A binder for this site on lysozyme faced a problem of mixed chemistry: exposed hydrophobic side chains lay among charged ones, beside a glycine-rich loop. Covering such a surface means burying greasy groups without stranding polar ones away from water. Every structure and every verdict on binding below came from computation rather than experiment.

The target sequence: MTTATMPCCNALGREIIRAAEGLRLDAYLCPAGIPTIGYGHTGGVKMGDTITREQADFLLSMDLADVERQVASAVKVPLSSNEFAALCSFVFNLGIGRLRGSTLLARLNAGDKVSAAEQFLVWNKSGGKVLPGLAKRREAERALFLTPDQVAA

The starting minibinder: DSRDLQEIYRKIYIAIQNGNREEFEALVKELKKYVKENPGDPDAQQMKIFLRFLERYLKSFEKEEQ

Computed backbone of the complex, before any changes:
Amino acid sequence: MTTATMPCCNALGREIIRAAEGLRLDAYLCPAGIPTIGYGHTGGVKMGDTITREQADFLLSMDLADVERQVASAVKVPLSSNEFAALCSFVFNLGIGRLRGSTLLARLNAGDKVSAAEQFLVWNKSGGKVLPGLAKRREAERALFLTPDQVAA
Amino acid sequence: DSRDLQEIYRKIYIAIQNGNREEFEALVKELKKYVKENPGDPDAQQMKIFLRFLERYLKSFEKEEQ
């Protein structure tokens, strides 16, 4: 199974995102002061907006479609489904700019997936402090990245 | 009625999963027509907020085309 040109974050990656972002049906300000709704969606949100749970799931799917395209564009080597999904969760949280400028991507595009996997762990801070929630998320993403896809026997 | 809107939601989800821009655009137009034609329907008012997000997403397809 390959996801290099098929932009699909699998269910395991989506679960990492849902668990880490949480669900909000009413617009709120994230710590950076950006209007946010659903599972961490920030595009076009106005304070006072409300959505349903079904709409939050649609927003997540739409945001992931963008992230999938961005990850697929940035990575120059073939990826397994789990590897792709882990990167999608990473980019969903930190943005494509962080991935493009990262040692993670440099190692990955050089073909060194083991070294790239360890680079997830360095992205665990906010405001210069390690946040346990970010550390836990990076560990889950690394673990998913390192987990082989189920292959036909 | 709310069942008609749920069916449109389901179709939009499928269009996103399949990368079907033409179907997605057609469904967004259908939702816009419903909202315009049903100004007193509370479901239509809720849909106005969501349409803003859908139209933003449609523009990402247009960028990919060019």

The binder met the target with its first and third helices. From the first, Y9, Y13 and I16 rested on target F58, S61 and M62. From the third, F50 lay against target Q55, F58 and L59, while F53 and R52 reached the loop around target G44. Each mutant was made from, and compared with, the best design so far.

Think of F53N as a predicted downgrade to binding. The binder's phenylalanine, in the third helix, had packed against target H41, G44, V45 and L59. Asparagine hydrogen-bonded to H41 and the G43 backbone but left V45 and L59. The new polar contacts apparently could not repay the lost hydrophobic burial.

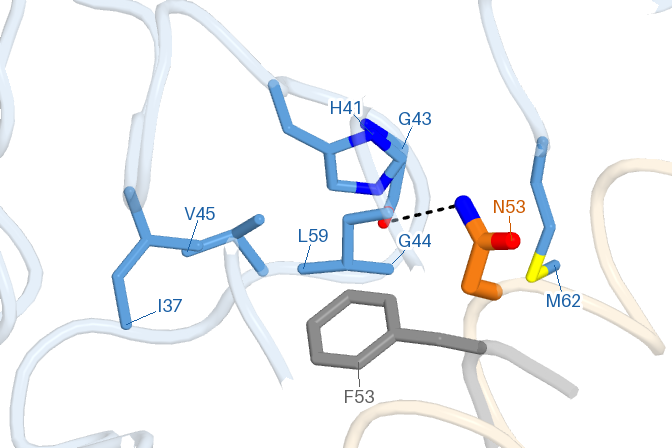
F53N, with the old side chain in gray, the new one in orange, and target residues including H41, G43, V45 and L59 in blue. Dashes in these pictures mark polar contacts in a single prediction; the description keeps to bonds found in a majority of the models.

The predicted interface with Y13W was likely as good as the starting one. Tyrosine in the first helix had touched target S61, and tryptophan reached F58 as well. The larger ring was tolerated without evident benefit, so it was not kept.

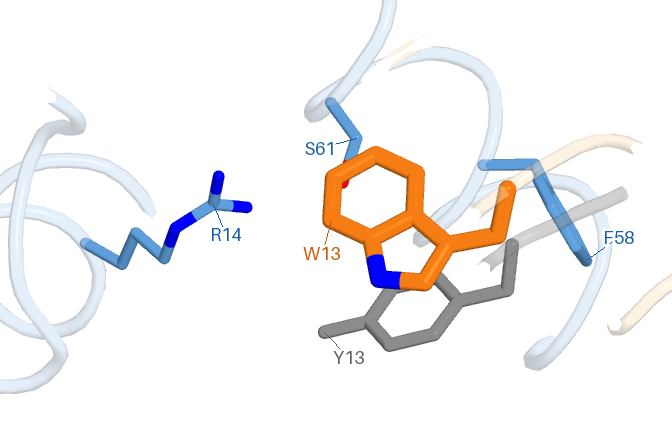
Y13W beside target R14, F58 and S61.

With I49F, the binder was expected to bind about as tightly. This third-helix side chain moved from target D49 to I51 and Q55, while binder Q46 lost its hydrogen bond to Q55. The edit seemed to trade one set of contacts for another, and isoleucine stayed.

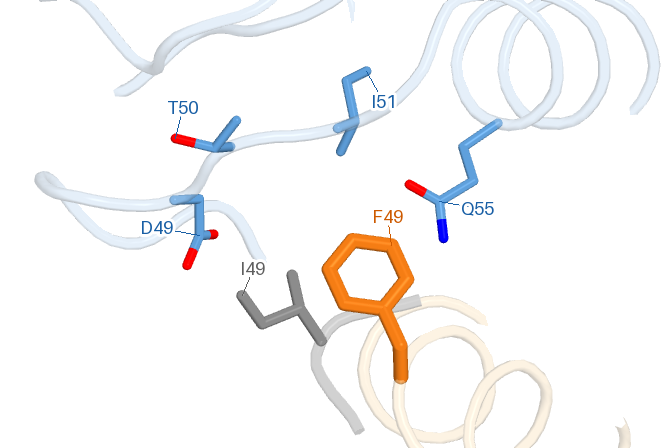
I49F near target D49, T50, I51 and Q55.

Predicted binding after F53R was reduced, tentatively. The mutant could not be placed on the target with confidence, so its contacts were unknown. A charged group would plausibly be a poor substitute for a ring lying on target V45 and L59.

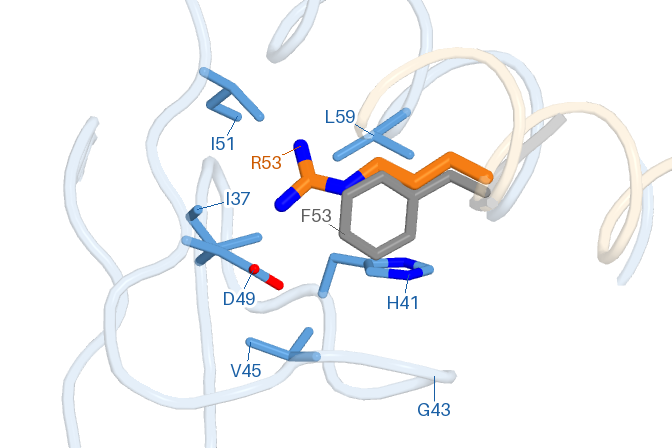
F53R laid onto the earlier design's pose, among target H41, V45, I51 and L59.

Q6E counted as a neutral edit for predicted binding. Glutamine, early in the first helix, had only grazed target E54, and glutamate found no lasting partner. The position seemed too peripheral in this pose to matter, and the starting design remained the best.

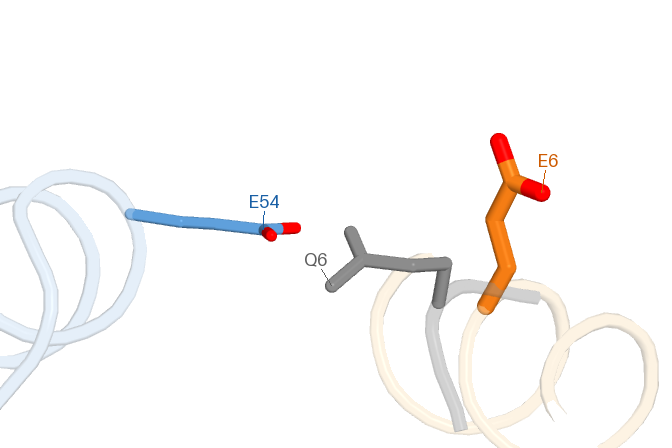
Q6E near target E54.

The modelled interface with G19A was likely better than that of the best design so far. Glycine, in the loop after the first helix, had made no stable contact, whereas alanine packed against target R69. Binder Q17 also gained a hydrogen bond to the target's P7 backbone. A methyl group both adds surface and restricts the backbone, and either could have helped. G19A was carried forward.

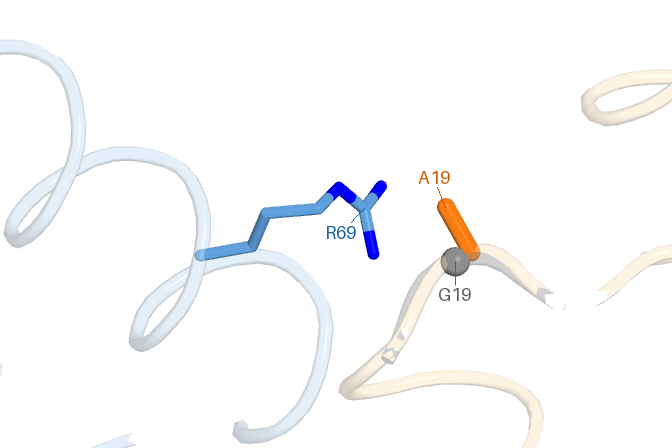
G19A beside target R69, with the old binder laid onto the new pose.

With Q6E/I16V, the binder was expected to bind less tightly. In the current model, binder Q6 hydrogen-bonded to target E54, so glutamate replaced that bond with neighboring negative charges. Valine still packed on target M62 and A65, but its backbone bond to R69 vanished, as did the binder's A19 contact there. Although Q6E had been neutral earlier, its surroundings had changed, so neither edit could be singled out.

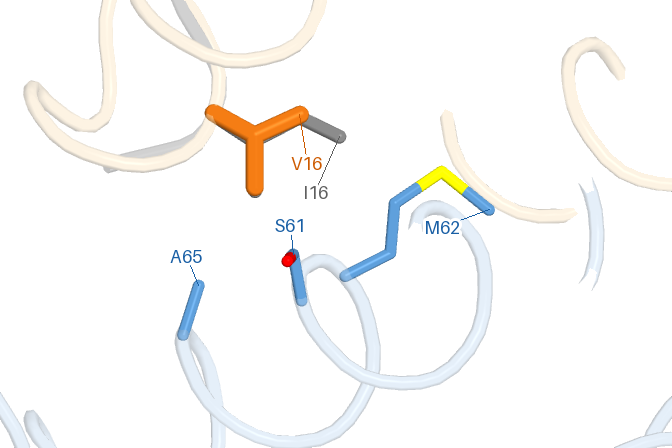
I16V near target S61, M62 and A65, with the old binder laid onto the new pose.

Predicted binding after E64M was unchanged, tentatively. Glutamate near the end of the third helix had formed a salt bridge with target R69, and methionine made no persistent contact. That bridge was probably worth little, as is common for ion pairs exposed to water. The edit was dropped.

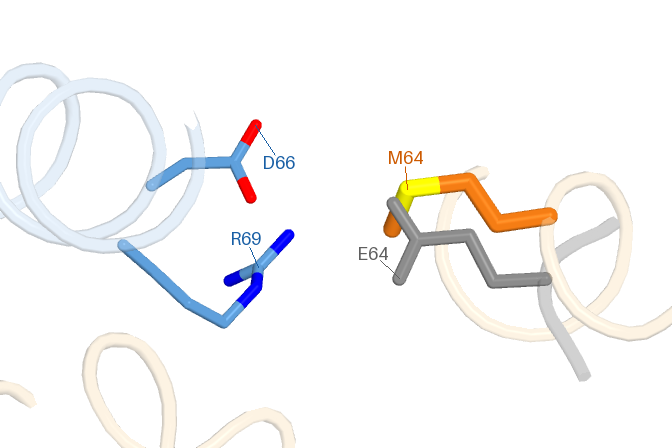
E64M near target D66 and R69, with the old binder laid onto the new pose.

Think of D43E/I49V as neutral for predicted binding. Neither acid at binder loop position 43 held on to the target, and valine touched target D49 just as isoleucine had. The pair was not kept, though position 49 had now tolerated both a larger and a smaller hydrophobic residue.

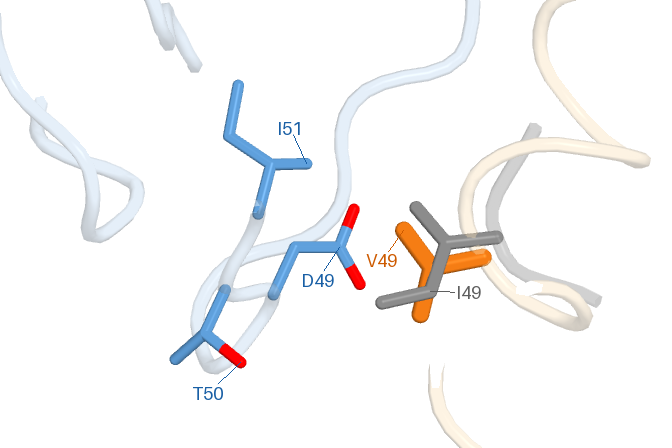
I49V beside target D49, T50 and I51.

The computed interface with Y57K likely surpassed that of the best design so far. Tyrosine in the third helix had packed against target D66 and hydrogen-bonded to it, while lysine formed a salt bridge with it. A positive charge presumably complemented the carboxylate better than a neutral hydroxyl did, even though binder E64 lost its bridge to target R69. Y57K was carried forward.

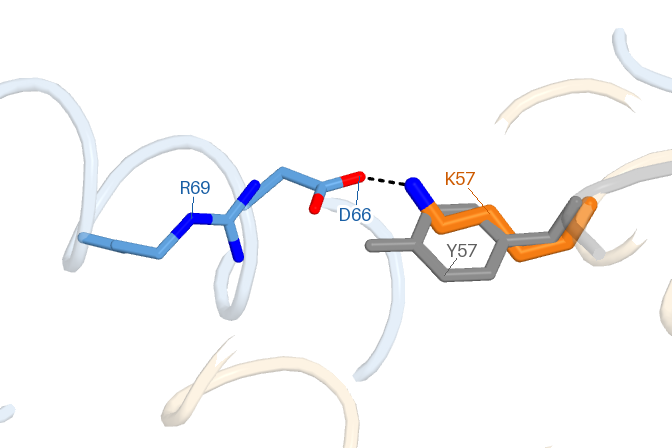
Y57K near target D66 and R69.

With F53L/R56H, the binder was expected to bind more tightly. Leucine retained the phenylalanine's contacts with target G44, V45 and L59, giving up I37 and I51. One turn along the helix, histidine lay on target G43 and G44, as arginine had. Binder D43 and Q46 also gained packing against the target's T50 to T52 stretch. Smaller side chains may have let the helix settle closer, but the credit could not be divided. Both edits were kept.

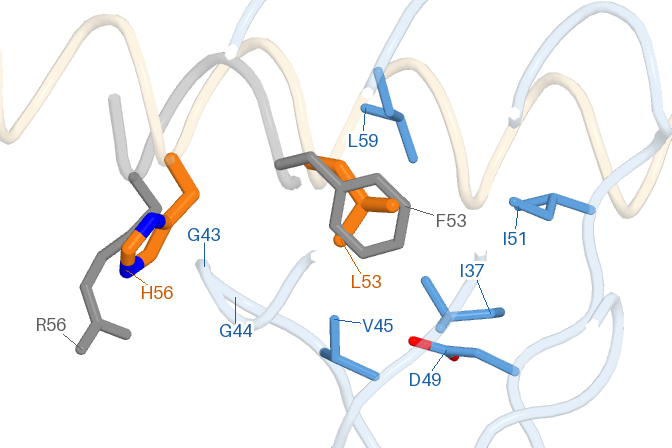
F53L/R56H against target G43, G44, V45 and L59.

Predicted binding after Y13S/Q17F was sharply reduced. In the first helix, Y13 had packed on target S61, A65 and E68, and Q17 on M6 and A65. Both had hydrogen-bonded to E68, and Q17 also to the P7 backbone. Serine touched only target F58, and phenylalanine only C8. Dismantling this network was the likely cause, since serine is short and a phenyl ring cannot replace an amide's hydrogen bonds.

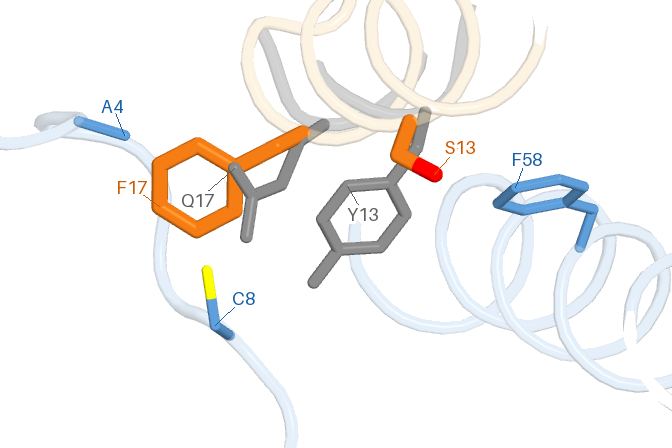
Y13S/Q17F near target A4, C8 and F58, with the old binder laid onto the new pose.

Y13E/L53I amounted to a large downgrade in predicted binding. Glutamate lost the tyrosine's contacts with target A65 and E68, and a negative charge would be an unlikely partner for E68. Isoleucine kept target L59 and picked up H41, but left G44 and V45, perhaps because it branches closer to the backbone than leucine. Either edit, or both, could have done the damage.

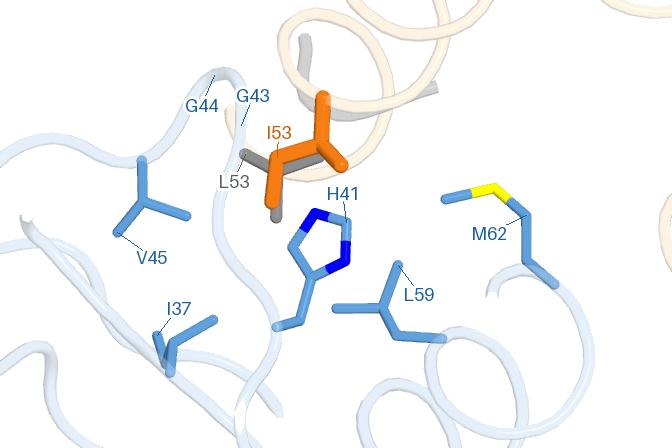
L53I among target H41, G44, V45 and L59.

The predicted interface with I16L/R52F was likely far worse than that of the best design so far. Leucine kept target M62 but lost A65. In the third helix, R52 had formed a salt bridge with target D49 and a hydrogen bond to the G44 backbone, despite lying near the positive K46. Phenylalanine merely rested on G44. Losing those polar links was a plausible cause, though it was not tested apart from the leucine.

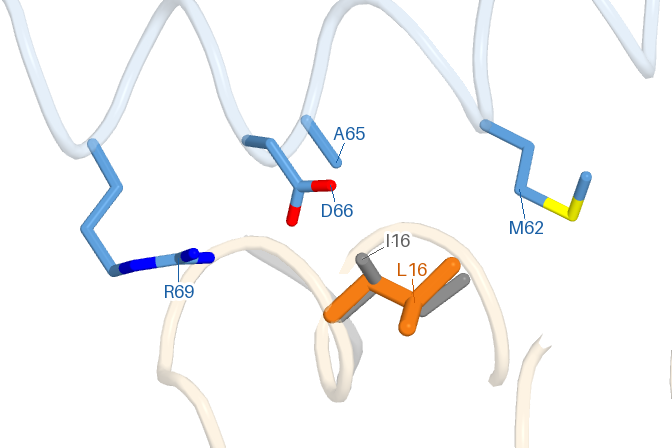
I16L near target M62, A65, D66 and R69.

With I16V/F50I, the binder was expected to bind more tightly. Valine shifted the packing from target M62 and A65 to A65 and D66, this time preserving the backbone bond to R69. Isoleucine covered target Q55, F58 and L59, just as phenylalanine had, and binder Q46 gained a hydrogen bond to target T50. These modest changes did not clearly explain the gain. I16V had also appeared in a losing pair, so its own value stayed uncertain. Both edits were carried forward.

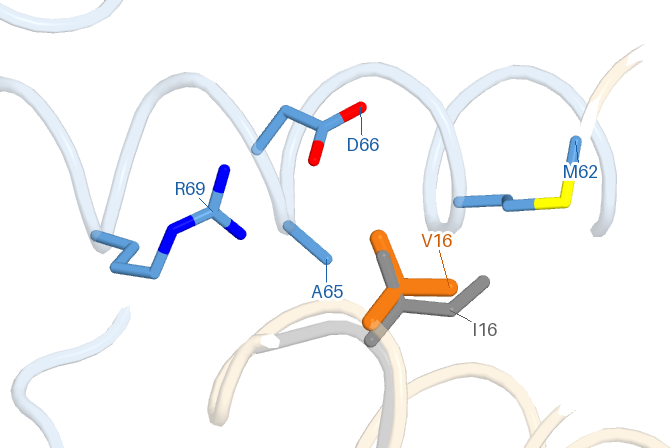
I16V beside target M62, A65, D66 and R69.

Predicted binding after I12A/Q17Y was reduced, tentatively. Alanine in the first helix still touched target F58, though with less side chain to bury than isoleucine. Tyrosine packed broadly on target M6, P7, A65 and E68 and kept the bond to the P7 backbone, but lost the glutamine's hydrogen bond to E68. Thinner packing or the missing bond could have accounted for the decline, and neither edit was kept.

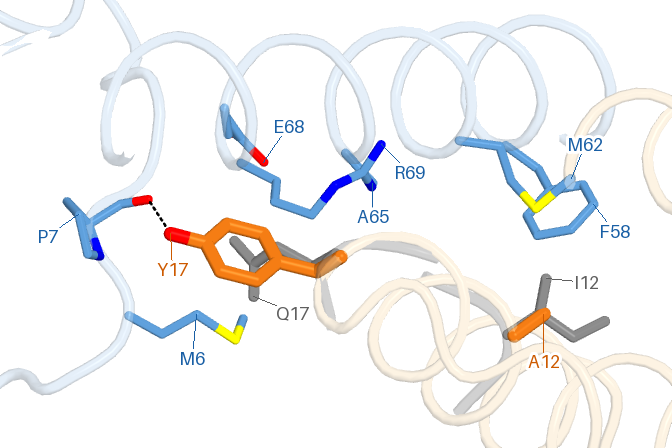
I12A/Q17Y among target M6, P7, F58, A65 and E68.

The best design overall carried I16V, G19A, F50I, F53L, R56H and Y57K. It had a confidently modelled interface and was predicted to bind far better than the start.

The final sequence: DSRDLQEIYRKIYIAVQNANREEFEALVKELKKYVKENPGDPDAQQMKIILRLLEHKLKSFEKEEQ

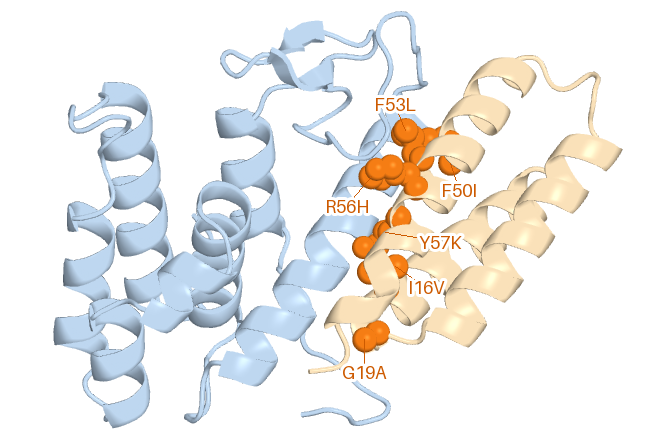
The whole final complex, with the target in pale blue, the binder in pale orange, and side chains that differ from the start as orange spheres.

Taken together, the predictions favored a hydrophobic center with well-matched polar edges. Binder Y9, I12, I50, L53 and L54 covered the patch formed by target V45, F58, L59 and M62, and aliphatic residues served at positions 50 and 53 without any need for rings. At the edges, the clearest single gains were alanine at 19, against target R69, and lysine at 57, opposite target D66. The favored design also had valine at 16, histidine at 56 over the target's glycines, an aromatic residue at 13 and glutamine at 17 near target E68, and arginine at 52 paired with target D49.

The predictions argued against asparagine or arginine at binder position 53. Less firmly, because the edits came in pairs, they disfavored a small or acidic residue at 13, a ring at 17 or 52, leucine at 16, isoleucine at 53, alanine at 12, and an acid facing target E54. Binder positions 43, 49 and 64 appeared tolerant of the changes tried.